The target, a PadR family transcriptional regulator from Bacillota: MGGKSRGPLTEPMFYVLMSFLKRDMCGTEITEFVERRTGGRVRLGPGTLYTLLGKFQDEKLIEETEVDGRKRTYHLTSKGRSVYQEELDRLRQCVQDADEEELP

The starting design, a 76-residue minibinder: SNILYEFLDQYESDPEAANFVENLGDKADEAGSLGETIQAVRDVLADLDQHPDIIKKIPDYYNGLKAVLKKLEAEQ

Folding the sequences together gives this model.
Amino acid sequence: MGGKSRGPLTEPMFYVLMSFLKRDMCGTEITEFVERRTGGRVRLGPGTLYTLLGKFQDEKLIEETEVDGRKRTYHLTSKGRSVYQEELDRLRQCVQDADEEELP
Amino acid sequence: SNILYEFLDQYESDPEAANFVENLGDKADEAGSLGETIQAVRDVLADLDQHPDIIKKIPDYYNGLKAVLKKLEAEQ
């Protein structure tokens, strides 16, 4: 069940949601953003991206806005932004906890 | 247009293949040689080989792309 309780995002899920924060994105732009933002540490093949975008659409975190030739563009919903923000807040708390533990 | 672009055009409107068509089309647009084009096709096929459930949804795309690869390799 879980209601609004969602476990941590995988690292690729987190960066894909992040890619939408400033504008709508197509698949190629998402892939380029994630590679650039992470310095290549996180790479998305098209099959992994297909799976993540399908899951995010099913969960209503993103929605398709436009199709132009080969290019499909997606928009981050308010629910998707909330899911991203919850994970960011969790990560910030993890860092804070570690910093406090390392204080003399 | 070459055989790869003709193939991609056939699947441009297929929503199940669309992400793969976009990805490969962009790589082909950036390729500066037949060898780079062949490698882009090989990379997409290798990625699809890791996703048998996706292949089941787009088997004609998958098998057609393998046939395109063989034709491109024959040109090399």

The site comprised two largely helical stretches of the target, Cys26 to Glu32 and Gly45 to Leu53, and a loop and strand from Gly69 to Tyr74. The binder met it mainly through helix 2, with further contacts from helices 3 and 4 and from loops. Each variant's structure and change in binding were computed, not measured. Below, residues belong to the binder unless marked as the target's, and the parent sequence is the best design up to that point.

## Positions 19 and 20

With tyrosine in place of Asn19 and alanine in place of Phe20, computed binding went down sharply. In helix 2 of the starting design, Asn19 hydrogen-bonded to the backbone of target Pro46, and Phe20 lay against target Pro46, Gly47 and Tyr50. The variant could not be placed reliably, and neither mutation could be blamed alone.

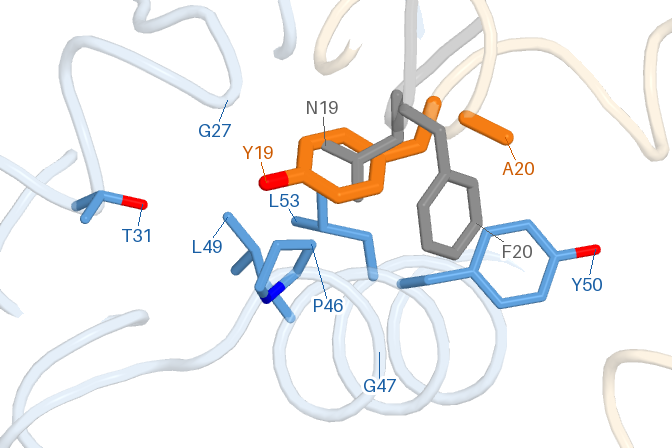
Tyrosine in place of Asn19 and alanine in place of Phe20, with old side chains gray, new ones orange and target residues, including Pro46 and Tyr50, blue. These views use one predicted model apiece and draw its polar contacts as dashes; the description keeps to bonds found in a majority of the models.

## Position 12

Glutamine in place of Glu12 scored below the parent sequence. This loop glutamate had rested against target Gly69 and Arg70, hydrogen-bonding to the arginine's backbone. The new complex was too uncertain to explain the drop.

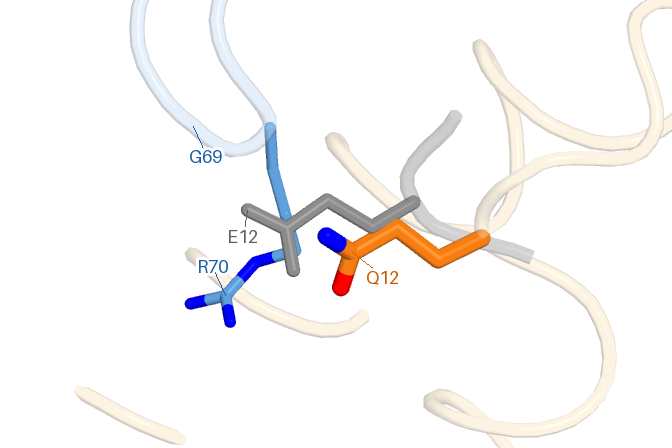
Glutamine in place of Glu12, with target Gly69 and Arg70.

## Positions 16 and 26

Methionine in place of Glu16, with leucine in place of Asp26, was predicted to be harmful. Glu16 had hydrogen-bonded to target Tyr50, while Asp26 had a hydrogen bond to target Thr28 and a salt bridge to target Arg70. Nonpolar replacements presumably forfeited these bonds, though no dependable structure emerged.

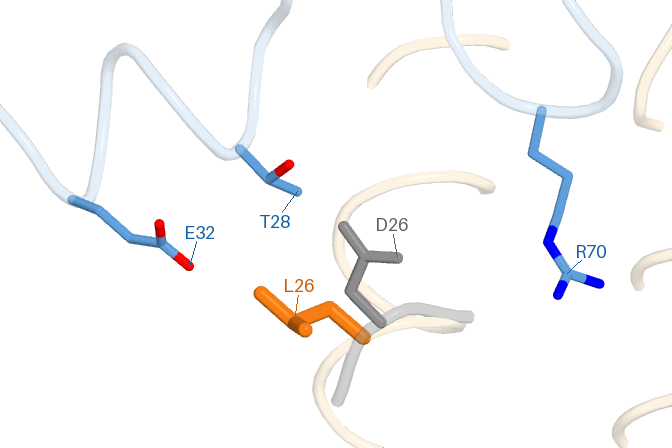
Leucine in place of Asp26, with target Thr28, Glu32 and Arg70.

## Positions 26 and 51

A variant with glutamate in place of Asp26 and tyrosine in place of His51 came out far behind in the prediction. His51, in a loop, had sat against target Gly47. Glutamate kept the charge, so greater size at either position may have mattered, but the new contacts were unresolved.

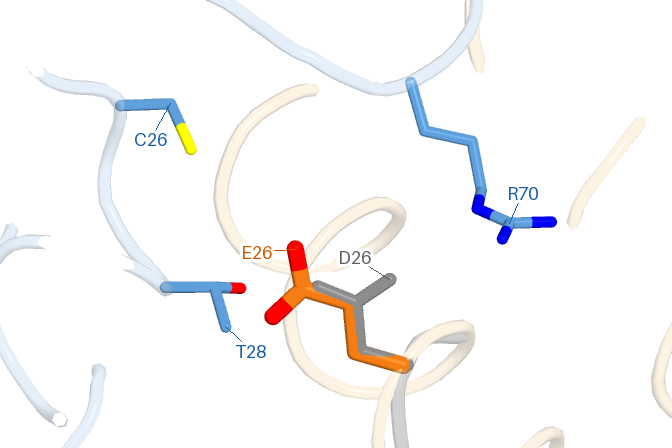
Glutamate in place of Asp26, overlaid on the parent's pose, with target Thr28 and Arg70.

## Position 22

Asparagine in place of Glu22 weakened the modelled interaction. From helix 2, Glu22 had hydrogen-bonded to the backbone of target Gly27 and Thr28 and to that threonine's side chain. A shorter, neutral residue probably served this network less well, although the variant's placement was uncertain.

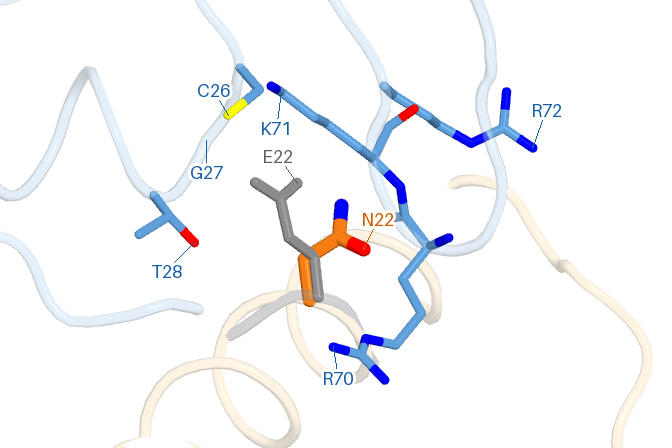
Asparagine in place of Glu22, overlaid on the parent's pose, with target Cys26, Gly27 and Thr28.

## Position 20

Tryptophan in place of Phe20 scored far below the parent sequence. No trustworthy arrangement was found, but the surface formed by target Pro46, Gly47 and Tyr50 may have fitted a phenyl ring better than the larger indole.

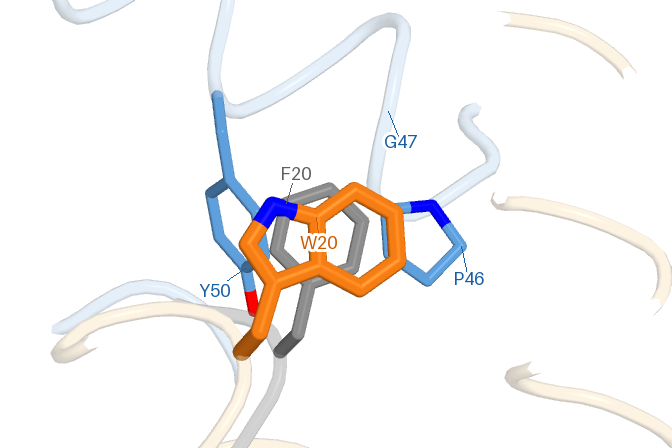
Tryptophan in place of Phe20, with target Pro46, Gly47 and Tyr50.

## Positions 26 and 51

With serine in place of Asp26 and isoleucine in place of His51, computed binding fell steeply. Serine could not reproduce the salt bridge to target Arg70, and branched isoleucine may have sat poorly on target Gly47. The complex was unreliable, leaving both explanations tentative.

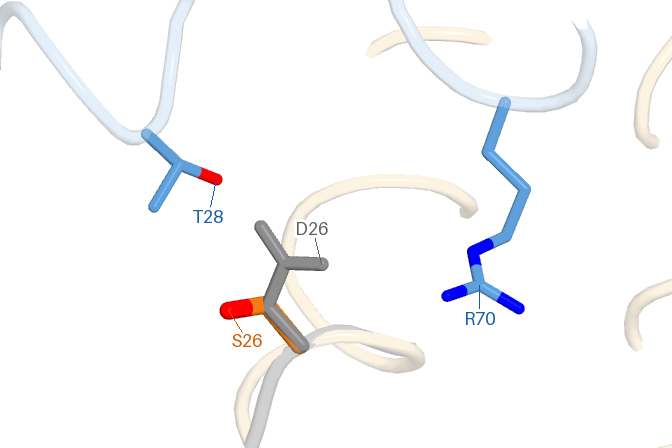
Serine in place of Asp26, overlaid on the parent's pose, with target Thr28 and Arg70.

## Position 16

Histidine in place of Glu16 came out ahead in the prediction, and this variant replaced the starting design as the parent sequence. Both side chains hydrogen-bonded from the loop to target Tyr50, so the contacts did not explain the gain.

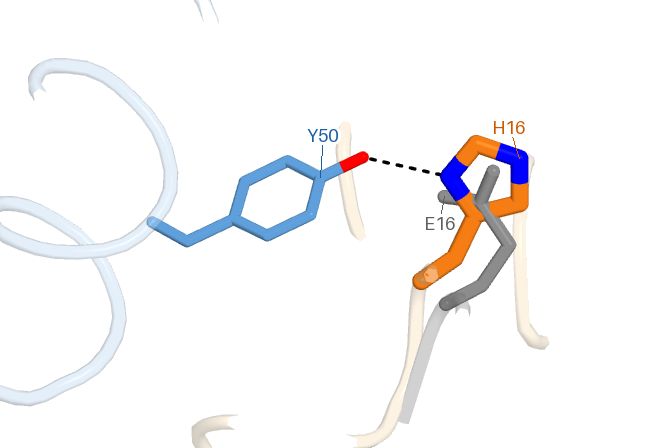
Histidine in place of Glu16, with target Tyr50.

## Position 57

Methionine in place of Lys57 scored below the new parent sequence. In helix 4, the lysine had grazed target Tyr50, whereas methionine brushed target Thr51. Phe20 also lost its packing against target Tyr50, suggesting an indirect cost.

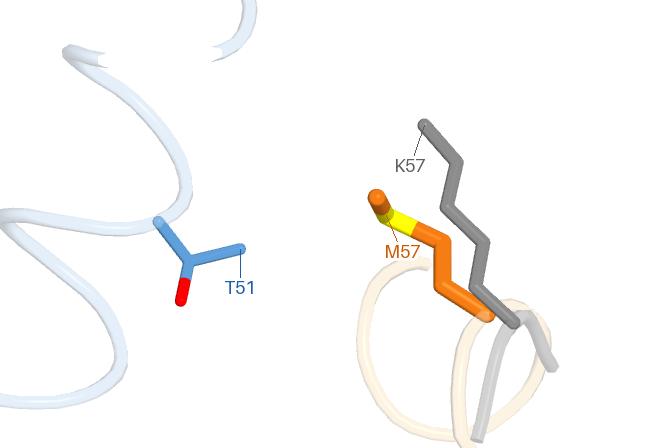
Methionine in place of Lys57, with target Thr51 and the parent overlaid on the new pose.

## Positions 16 and 57

Isoleucine in place of His16, together with tryptophan in place of Lys57, made the modelled interaction much weaker. Both positions had bordered target Tyr50. Losing the histidine's hydrogen bond or adding bulk nearby could have been responsible, but there was no reliable structure to check.

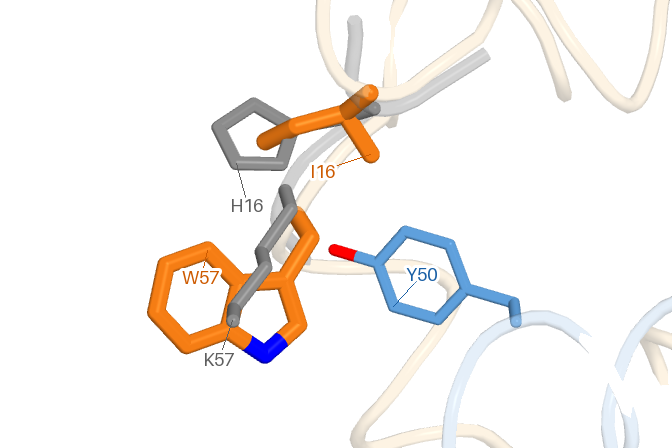
Isoleucine in place of His16 and tryptophan in place of Lys57, overlaid on the parent's pose, with target Tyr50.

## Position 19

Tyrosine in place of Asn19, this time alone, was predicted to be very harmful. In this parent, asparagine only skimmed target Leu49, Tyr50, Leu53 and Tyr74. Tyrosine packed against target Pro46, Leu49, Tyr50 and Leu53, and Glu22 and His51 gained contacts. However, Glu12, Ala18 and Val21 lost their packing on target Gly69, Arg72 and Arg70, respectively, and Glu30 approached the like-charged target Glu32. The large ring may have shifted the binder.

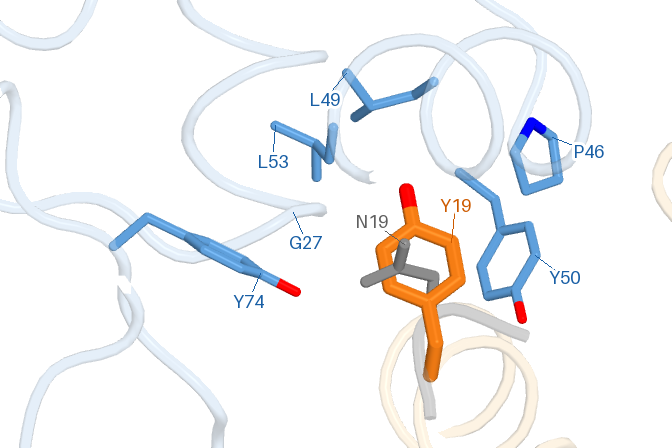
Tyrosine in place of Asn19, with target Pro46, Leu49, Tyr50 and Leu53.

## Position 19 again

With isoleucine in place of Asn19, computed binding went up sharply, and the mutation was carried forward. Asparagine's glancing contacts gave way to packing against target Pro46, Leu49 and Tyr50. A compact hydrophobic side chain apparently suited this largely nonpolar patch without the rearrangement seen with tyrosine.

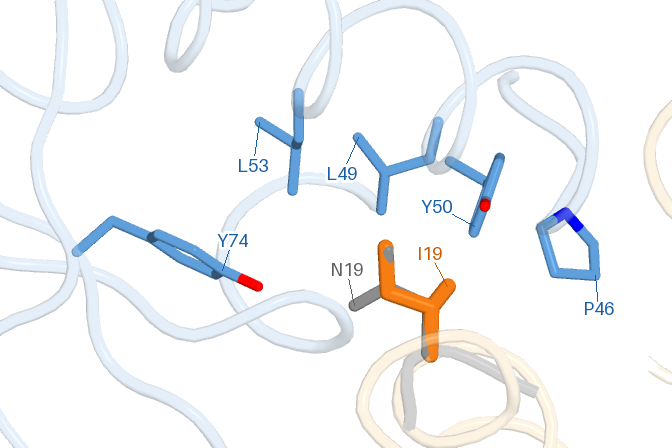
Isoleucine in place of Asn19, with target Pro46, Leu49 and Tyr50.

## Positions 16 and 23

Leucine in place of His16 and tryptophan in place of Asn23 together came out behind in the prediction. Tryptophan, in helix 2, extended the packing from target Pro46 to target Thr31 and Gly45, but Asp47 lost its contact with that glycine. Leucine gave up the hydrogen bond to target Tyr50. Either loss might have outweighed the added packing.

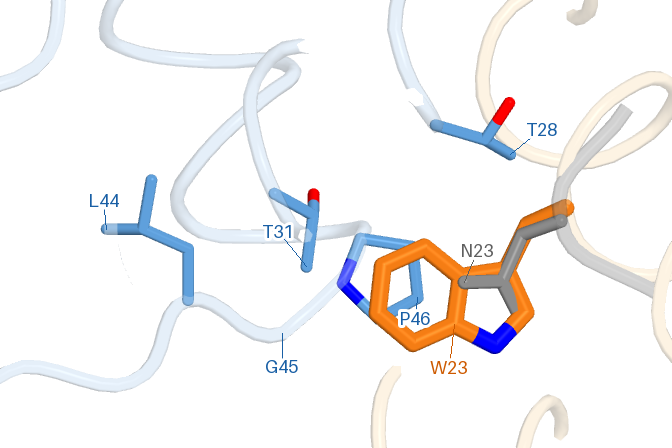
Tryptophan in place of Asn23, with target Thr31, Gly45 and Pro46.

## Positions 12 and 44

Isoleucine in place of Glu12, with glutamine in place of Val44, strengthened the modelled interaction, and both entered the parent sequence. Ile12 kept the packing on target Gly69 and Arg70 and added a backbone hydrogen bond to target Arg72. In helix 3, Gln44 lightly touched target Pro46, whereas valine had made no steady contact. Ile19 stopped packing on target Tyr50. Neither mutation was tested alone, so the credit could not be divided.

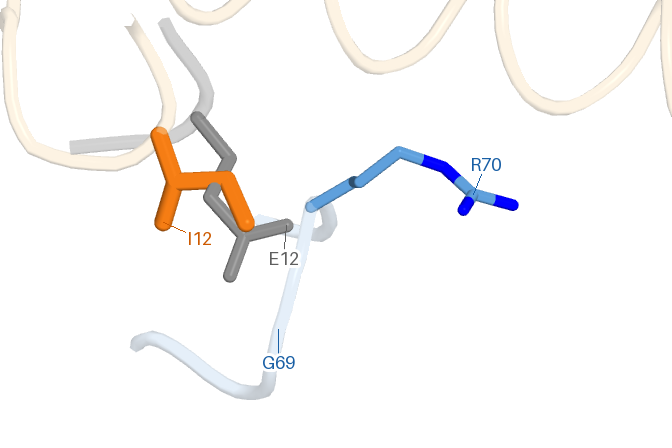
Isoleucine in place of Glu12, with target Gly69 and Arg70.

## Positions 16 and 51

A variant with tyrosine in place of His16 and aspartate in place of His51 scored far below the parent sequence. The hydrogen bond to target Tyr50 and the packing on target Gly47 both dwindled to faint contacts, and either could have contributed.

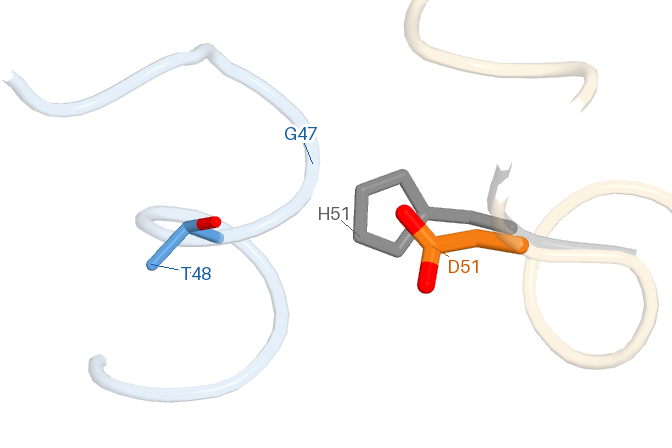
Aspartate in place of His51, with target Gly47 and Thr48.

## Position 14

Asparagine in place of Asp14 was predicted to be harmless, but brought no gain and was not kept. Both loop residues only grazed target Arg72, suggesting that the charge mattered little. His16 gained packing on target Tyr50 without evident benefit.

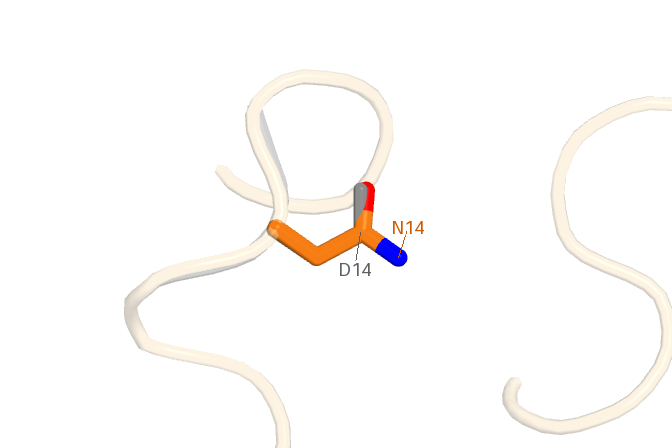
Asparagine in place of Asp14, with no target residue near enough to draw.

## Position 16

Glutamate in place of His16 left computed binding about level, and histidine stayed. Both hydrogen-bonded to target Tyr50. Histidine's earlier advantage may therefore have depended on the surrounding sequence.

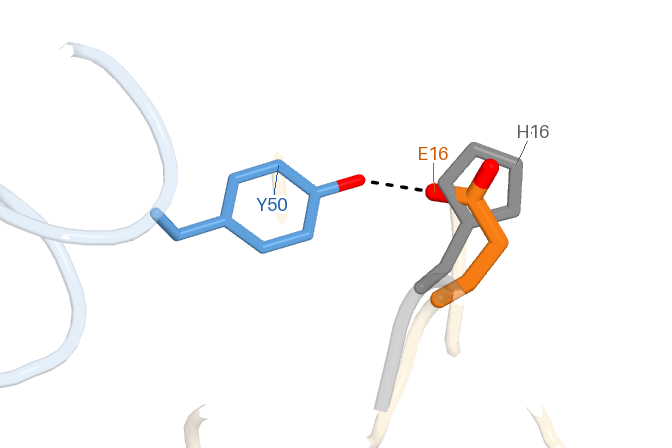
Glutamate in place of His16, with target Tyr50.

## The resulting design

The best design carried Ile12, His16, Ile19 and Gln44. It scored far above the start, and its interface was predicted with confidence.

Its sequence: SNILYEFLDQYISDPHAAIFVENLGDKADEAGSLGETIQAVRDQLADLDQHPDIIKKIPDYYNGLKAVLKKLEAEQ

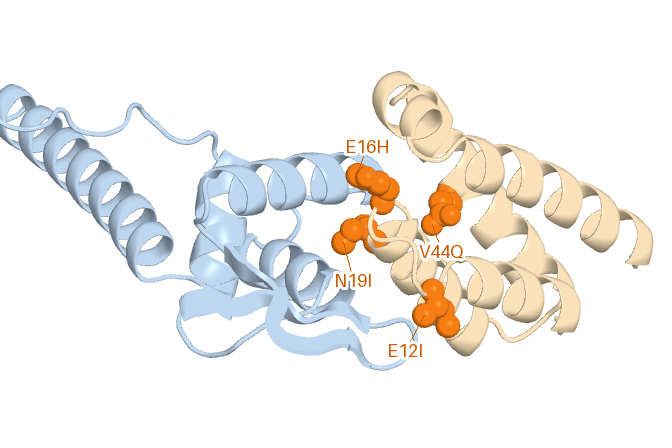
The final complex, with the target pale blue, the binder pale orange and side chains that differ from the start as orange spheres.

The predictions favored a hydrophobic center of the right size against target Pro46 to Tyr50: compact isoleucine at position 19, the clearest single gain, beside phenylalanine at 20. Asn23, Asp47, His51 and Ile54 surrounded this patch, though Asp47 and Ile54 were never varied.

Around that center, they favored polar partners: glutamate at 22 for target Gly27 and Thr28, and histidine or glutamate at 16 for target Tyr50. Ile12, against the target's Gly69 and Arg70, was favored in combination with Gln44. Keeping Asp26 and His51 looked prudent, although both were changed only in double mutants.

The predictions argued against tyrosine at 19, tryptophan at 20, asparagine at 22, glutamine at 12 and methionine at 57, and, less certainly, nonpolar residues at 16. Extra packing from a large ring did not raise computed binding when contacts elsewhere were lost.